The target is enamine deaminase RidA (YjgF/YER057c/UK114 family) from Pseudomonadota.

Target sequence: MTITRFPYEGLGRCEAVVSNGLVYAVATDPQNADGILAQTKNALDELRRILEKAGSGKPGLLQATVYLNNITQKSEMDAIWIDWIGPEKNWPQRACVGVDLDKGCLIEIVVTAKVLRSLGE

Starting antibody Fv, numbered sequentially along each chain: VH: QVQLVQSGAEVKKPGASVKVSCKASGYTFTNYIMNWVRQAPRQGLEWMGMIVPLLGITRYAQKFKDRVTMTRDTSTSTVYMELSSLRSEDTAVYYCARDGDPGVGLGIAYWGQGTLVTVSS VL: DIVMTQTPLSLSVTPGQPASISCRSSESLWSPDSSIELYWYLHKPGQPPQLLIYLVSNRYSGVPDRFSGSGSGTDFTLKISRVEAEDVGVYYCMQGNVLLSTFGGGTKVEIK

Every structure and binding outcome here comes from computation, with no experimental measurement behind it.

## Trial 1: Heavy-chain V104L, light-chain D33E+V98P

Light-chain Asp33 starts with salt bridges to target Lys74 and Arg94. Heavy-chain Val104 grazes target Thr72, and light-chain Val98 has no steady contact. The variant ranks lower than the starting design, which remains the current lead.

Glu33 keeps both bridges and hydrogen-bonds to the backbone of target Cys96, while Leu104 and Pro98 add no contacts. However, Glu33 sits near target Asp78, and heavy-chain Asp99 approaches target Glu76. Repulsion between these acids may offset the gain.

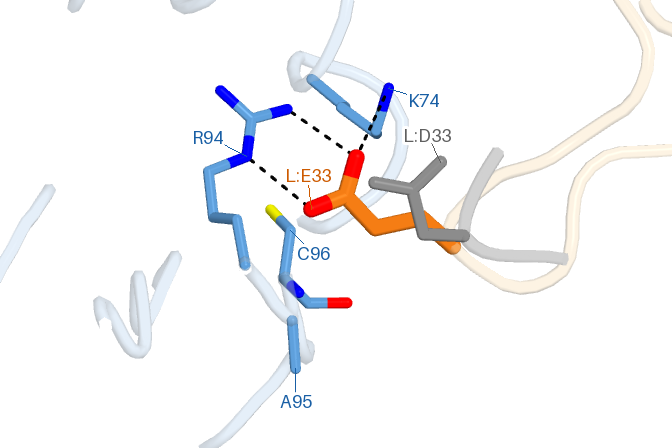
Light-chain D33E beside target Lys74, Arg94 and Cys96, with the old side chain gray, the new one orange and target residues blue. Here and below, any dashes link polar atoms that lie close in one sampled model; the text counts only contacts that most of the models share.

## Trial 2: Heavy-chain Y32W+L54W

Heavy-chain Tyr32 brushes target Leu37, while heavy-chain Leu54 rests against the helical target residues Leu37, Ala38 and Lys41. Putting tryptophan at both positions is predicted to weaken binding greatly.

The model cannot place this antibody reliably, so there are no new contacts to interpret. The large rings may simply not fit against the helix.

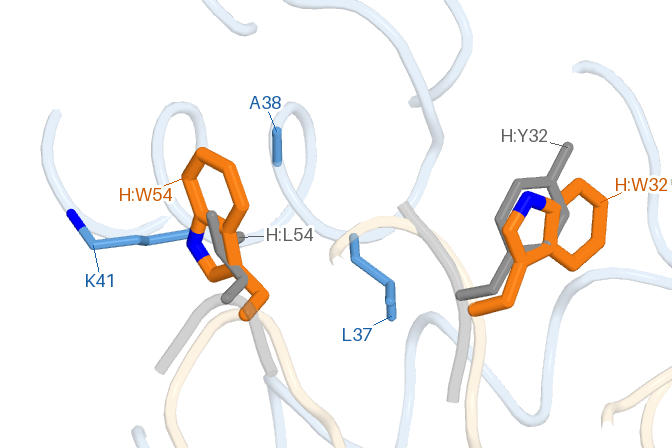
Heavy-chain Y32W+L54W with target Leu37, Ala38 and Lys41.

## Trial 3: Heavy-chain L55K+G103Y

Heavy-chain Leu55 lies against target Lys41 and Ile80, and the backbone of heavy-chain Gly103 hydrogen-bonds to target Thr72. By the model, the mutated antibody is far less likely to bind.

Again, no convincing bound arrangement emerges. Lys55 could bring a positive charge next to target Lys41, and tyrosine could crowd the space around the former glycine.

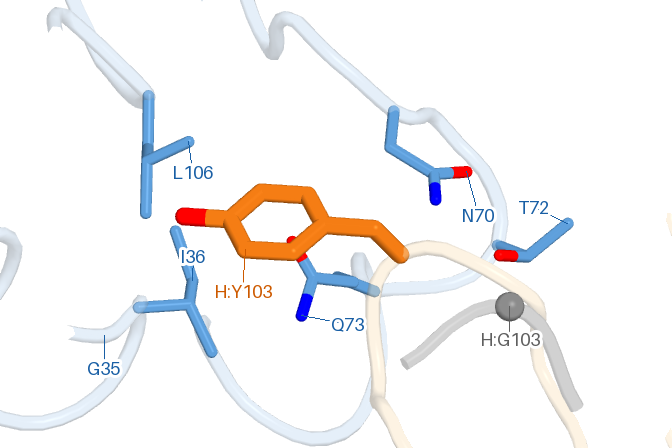
Heavy-chain G103Y, laid onto the earlier design's pose, near target Asn70, Thr72 and Gln73.

## Trial 4: Heavy-chain G105T, light-chain S34H+E37N

Heavy-chain Gly105 shares a backbone-to-backbone hydrogen bond with target Thr72. Light-chain Ser34 skims target Lys74, and light-chain Glu37 hydrogen-bonds to target Ser75. Predicted binding is reduced.

Thr105 and Asn37 still hydrogen-bond to the same partners, while His34 has no steady contact. Heavy-chain Asp99 again nears target Glu76, but the contacts offer no clear explanation.

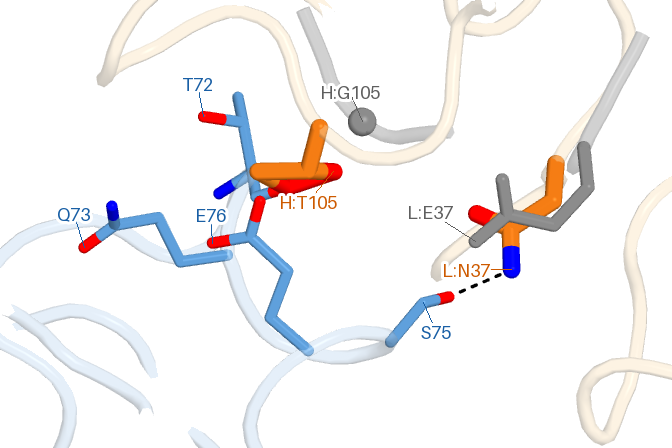
Heavy-chain G105T and light-chain E37N with target Thr72, Ser75 and Glu76.

## Trial 5: Light-chain S31D+D33E

Light-chain Ser31 has no regular partner, while its neighbor Asp33 pairs with target Lys74 and Arg94. The combination is predicted to strengthen binding and becomes the current lead.

Asp31 adds a salt bridge to Lys74. Glu33 keeps the existing bridges, lies against target Ala95 and Cys96, and hydrogen-bonds to the Cys96 backbone, though it is close to target Asp78. Flanking the lysine with acids plausibly explains the gain. D33E also appeared in trial 1, so it does not ensure improvement.

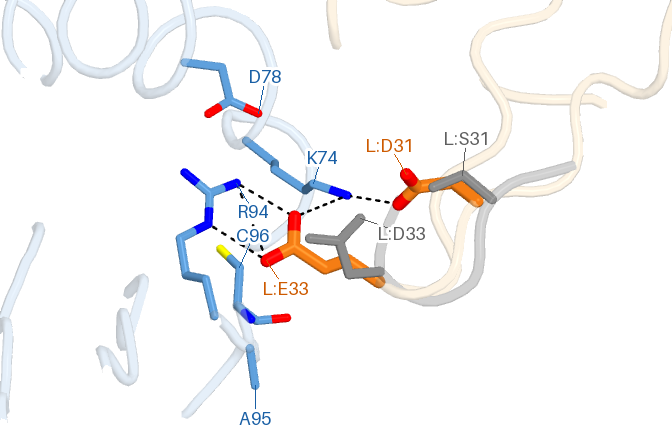
Light-chain S31D+D33E with target Lys74, Asp78, Arg94 and Cys96.

## Trial 6: Heavy-chain L106V, light-chain D31T

Heavy-chain Leu106 sits against target Ser75, and light-chain Asp31 holds the new bridge to target Lys74. Changing both is predicted to be damaging.

Neutral Thr31 loses the bridge, and the shorter Val106 only just reaches target Ser75 and Glu76. Heavy-chain Gly105 also loses its backbone bond. The missing charge and shorter reach could each matter.

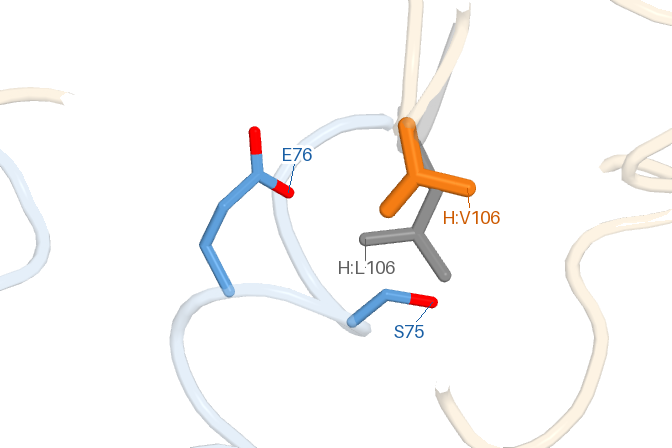
Heavy-chain L106V beside target Ser75 and Glu76.

## Trial 7: Light-chain S35P+L100S

In the current lead, light-chain Ser35 leans on target Lys74, while light-chain Leu100 makes no lasting contact. This variant ranks higher, and both mutations carry forward.

Pro35 meets target Ile71, and Ser100 stays out of contact. Light-chain Glu33 is no longer close to target Asp78, though heavy-chain Gly103 and Gly105 lose their bonds to target Thr72. Proline may favor a loop shape that adds nonpolar contact and eases repulsion, but its effect cannot be separated from that of L100S.

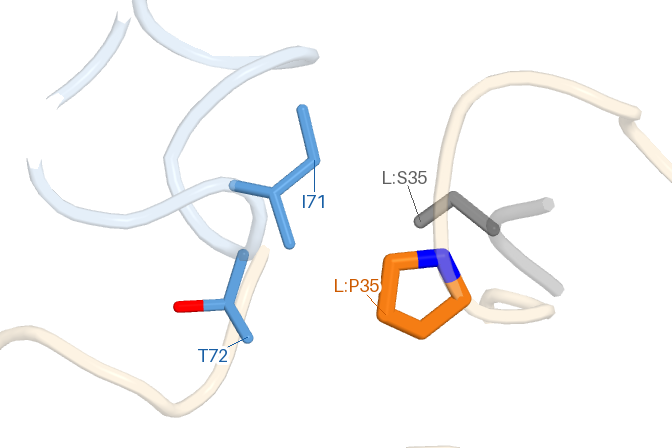
Light-chain S35P near target Ile71 and Thr72, with the old binder laid onto the new pose.

## Trial 8: Heavy-chain P102L+L106N

Heavy-chain Pro102 lightly touches target Gln73, and heavy-chain Leu106 covers target Ser75. With both replaced, predicted binding is reduced.

Leu102 makes only glancing contacts, Asn106 has no steady partner, and light-chain Glu33 loses its bond to target Cys96. As in trial 6, a shorter residue at 106 may leave useful surface uncovered.

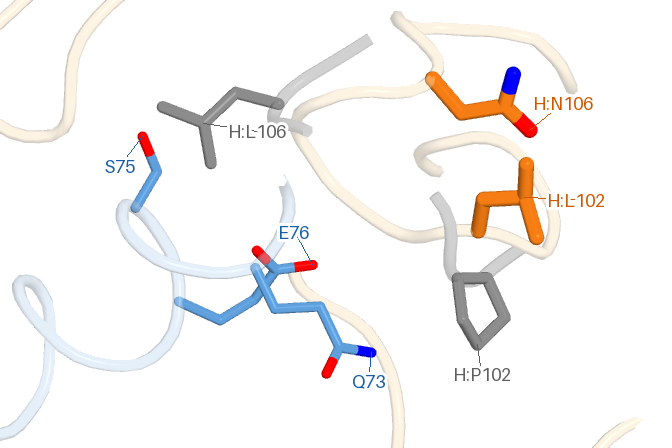
Heavy-chain P102L+L106N with target Gln73, Ser75 and Glu76.

## Trial 9: Heavy-chain R59L, light-chain D31T+E33R

Heavy-chain Arg59 grazes target Ile82 and Asp83. Light-chain Asp31 and Glu33 both bridge to target Lys74, with Glu33 also bonding to target Cys96. The result ranks far lower.

Leu59 and Thr31 make no stable contact, and Arg33 merely brushes target Ile71. The likeliest cause is that Lys74 loses its acidic partners and gets a positive charge in their place.

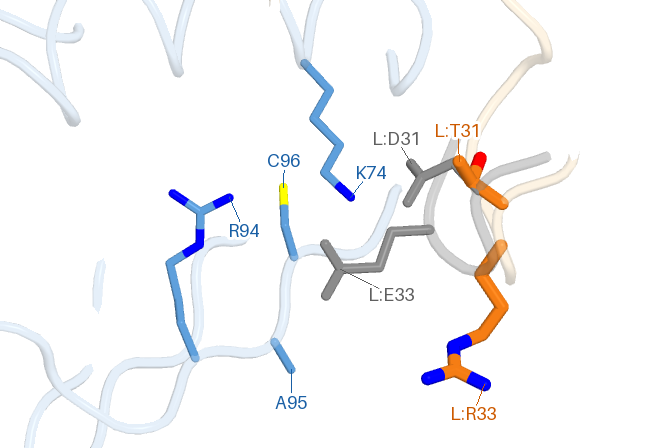
Light-chain D31T+E33R with target Lys74, Arg94 and Cys96.

## Trial 10: Heavy-chain D99T+V104L, light-chain V98P

Heavy-chain Asp99 has no steady contact, heavy-chain Val104 skims target Thr72, and light-chain Val98 now rests on target Ala79. These mutations are predicted to be advantageous together, and all join the current lead.

Pro98 spreads across the target helix at Asp78, Ala79 and Ile82. Light-chain Leu99 also reaches Ile82, and heavy-chain Val52 meets target Ile80. Leu104 still only skims Thr72.

Thr99 has no partner, but it removes an acid that approached target Glu76 in trials 1 and 4. V104L and V98P were both in the lower-ranked trial 1, so the difference may lie in D99T or in the light-chain changes adopted since.

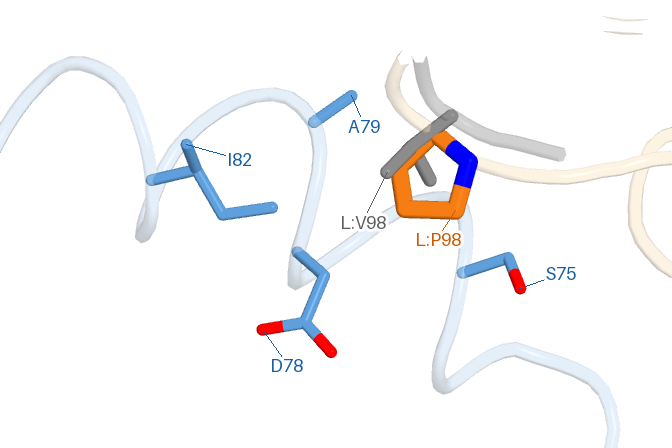
Light-chain V98P beside target Asp78, Ala79 and Ile82.

## Trial 11: Heavy-chain I33F, light-chain D31V

Heavy-chain Ile33 lies against target Glu76, while light-chain Asp31 pairs with target Lys74. Predicted binding is sharply reduced by the swaps.

Phe33 extends its contacts to target Leu37 and Ala79. Val31 cannot form a salt bridge, however, and light-chain Glu33 loses its own. Leaving Lys74 without these acids is probably costly, and the bulky ring may contribute.

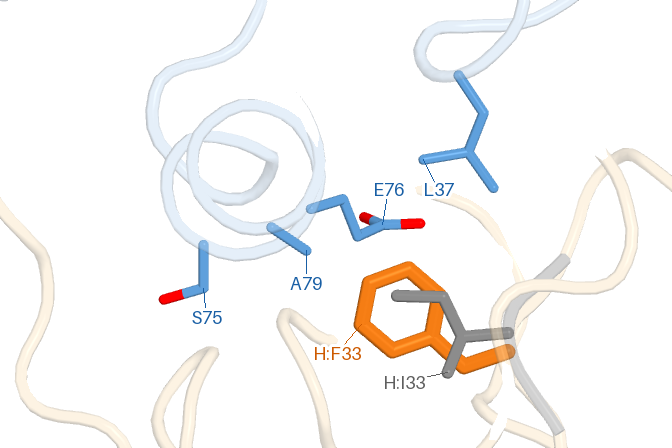
Heavy-chain I33F with target Leu37, Glu76 and Ala79.

## Trial 12: Heavy-chain I33Y+G103S

Heavy-chain Ile33, the contact for target Glu76, now changes alongside heavy-chain Gly103, which brushes target Asn70 and Thr72. This design is much less likely to bind, by the model.

Tyr33 reaches target Leu37 and Ala79 and hydrogen-bonds to the backbone of target Ser75 and Glu76. Ser103 stays peripheral. These richer contacts do not explain the drop. Both aromatic variants at 33 lose the contact between heavy-chain Val52 and target Ile80, so crowding is possible, as is a loop that needs glycine at 103.

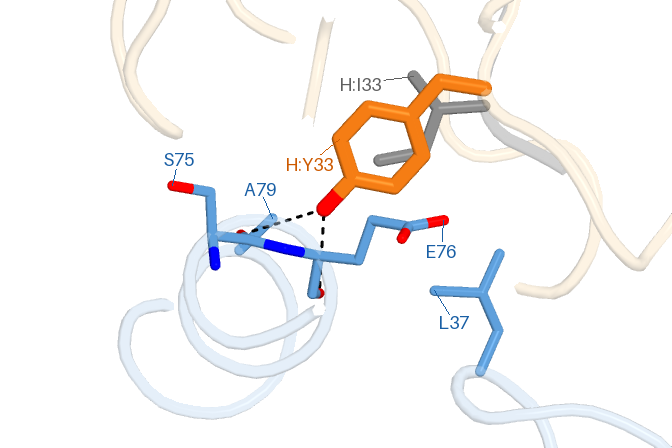
Heavy-chain I33Y with target Leu37, Ser75, Glu76 and Ala79.

## Trial 13: Heavy-chain L106Q, light-chain P35Q

In the current lead, heavy-chain Leu106 covers target Ser75 and Glu76, while light-chain Pro35 only grazes target Ile71 and Thr72. Glutamine at both sites is predicted to be severely damaging.

Gln106 stays against Ser75 and hydrogen-bonds to Glu76, and Gln35 skims Thr72. Elsewhere, light-chain Pro98 loses target Asp78 and Ala79. The new bond may be a poor trade for nonpolar packing, or removing proline may loosen the light-chain loop.

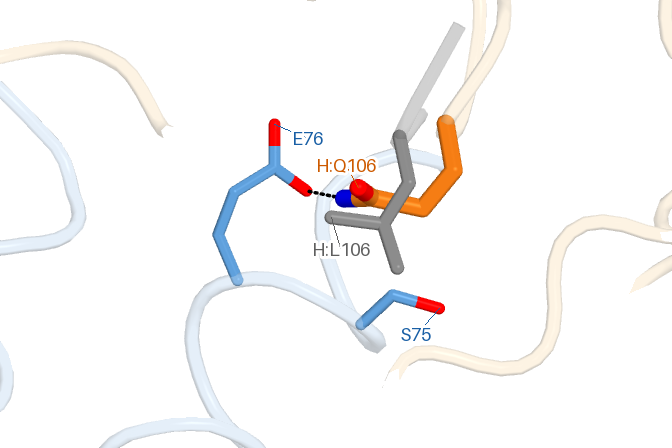
Heavy-chain L106Q beside target Ser75 and Glu76.

## Trial 14: Heavy-chain L106G, light-chain E33D

This trial trims heavy-chain Leu106, which rests on target Ser75 and Glu76, and light-chain Glu33, which bridges to target Lys74 and bonds to target Cys96. The pair is predicted to weaken binding.

Gly106 scarcely reaches Ser75. Asp33 keeps the Cys96 bond but loses the salt bridge, and light-chain Pro98 again slips off target Asp78 and Ala79. Length may matter at both sites, although aspartate did bridge to Lys74 in the starting design.

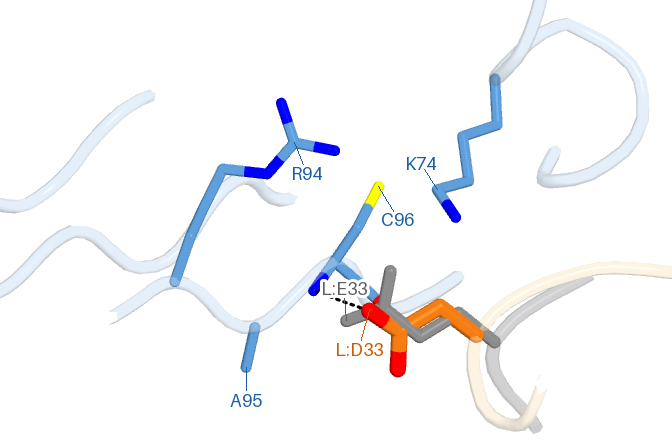
Light-chain E33D with target Lys74, Arg94 and Cys96.

## Trial 15: Heavy-chain P102A+I108L, light-chain S34G

Heavy-chain Pro102 brushes target Asn70 and Gln73, heavy-chain Ile108 has no regular partner, and light-chain Ser34 lies against target Lys74. Predicted binding is essentially unchanged, so the current lead stays.

Ala102 and Leu108 behave like their predecessors, while Gly34 only grazes target Ile71 and Lys74. Light-chain Glu33 gains a bridge to target Arg94 but also approaches target Asp78, and these shifts may cancel.

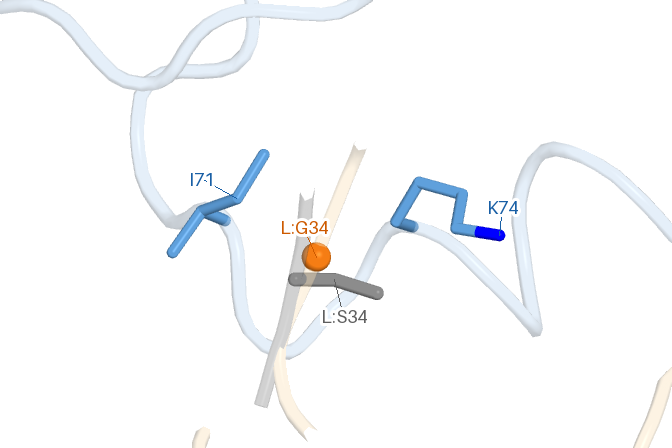
Light-chain S34G beside target Ile71 and Lys74.

## Trial 16: Heavy-chain P102A, light-chain S34G

The same mutations return without I108L, replacing heavy-chain Pro102 near target Asn70 and Gln73, and light-chain Ser34 against target Lys74. They are predicted to be tolerated, with no clear gain, and are not kept.

The new contacts closely resemble those in trial 15. Together, the trials suggest that I108L makes little difference and that neither the Pro102 nor the Ser34 side chain is essential.

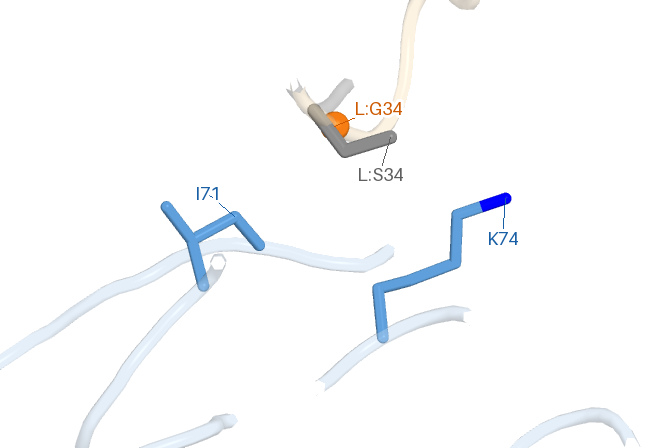
Light-chain S34G with target Ile71 and Lys74.

## Trial 17: Heavy-chain L54N+I57A+G103S

Heavy-chain Leu54 covers target Leu37, Ala38 and Lys41, and heavy-chain Ile57 meets target Ile80 and Asp83. Heavy-chain Gly103 skims target Asn70 and Thr72. The variant ranks much lower.

Asn54 hydrogen-bonds to the Leu37 backbone but gives up Ala38 and Lys41. Ala57 loses Ile80, and Ser103 remains peripheral. Reduced hydrophobic coverage of the helices is a likely cause, though G103S, shared with trial 12, may also contribute.

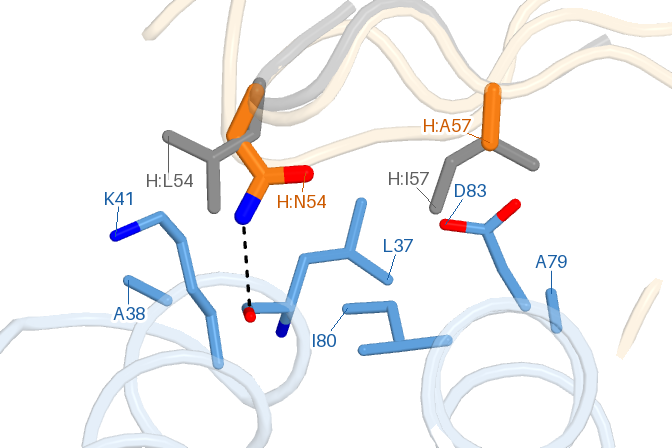
Heavy-chain L54N+I57A with target Leu37, Ala38, Lys41, Ile80 and Asp83.

## The final design and what the predictions favor

The best design is the lead from trial 10, which ranks far higher than the start and has a confidently predicted interface. It carries heavy-chain D99T+V104L and light-chain S31D+D33E+S35P+V98P+L100S.

Final sequence: VH: QVQLVQSGAEVKKPGASVKVSCKASGYTFTNYIMNWVRQAPRQGLEWMGMIVPLLGITRYAQKFKDRVTMTRDTSTSTVYMELSSLRSEDTAVYYCARTGDPGLGLGIAYWGQGTLVTVSS VL: DIVMTQTPLSLSVTPGQPASISCRSSESLWDPESPIELYWYLHKPGQPPQLLIYLVSNRYSGVPDRFSGSGSGTDFTLKISRVEAEDVGVYYCMQGNPLSSTFGGGTKVEIK

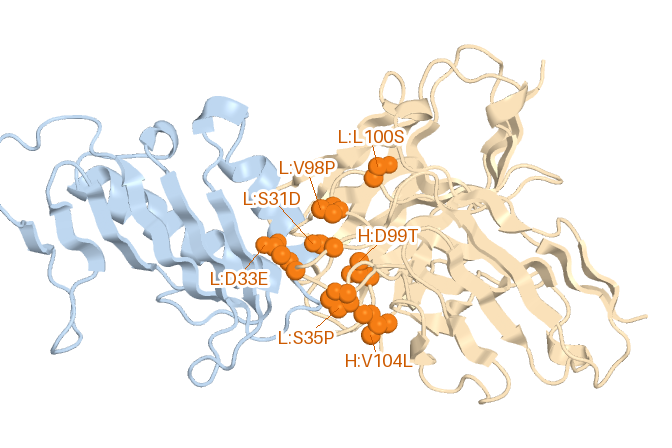
The whole final complex, with the target pale blue, the binder pale orange and side chains that differ from the start as orange spheres.

The predictions favor acids around target Lys74: aspartate at light-chain 31 and glutamate at light-chain 33, which also bonds to the backbone of target Cys96. Further hydrogen bonds link heavy-chain Asn31 to target Asp34 and light-chain Glu37 to target Ser75.

Against the target's helices, they favor medium-sized nonpolar side chains. Heavy-chain Val52, Leu54, Leu55 and Ile57 cover the patch around target Leu37, Lys41 and Ile80. Heavy-chain Ile33 and Leu106 cover target Ser75 and Glu76, while light-chain Pro98 and Leu99 reach target Ile82. Proline at light-chain 35 and a neutral residue at heavy-chain 99 may help indirectly.

Because the mutations came in groups, preferences at single positions remain inferences. Still, the predictions argue against removing the acids beside target Lys74, placing aromatic rings at heavy-chain 33 or 54, and replacing heavy-chain Leu106 or Gly103. They also disfavor trading a well-seated nonpolar side chain for a polar one, even when the trade adds a hydrogen bond.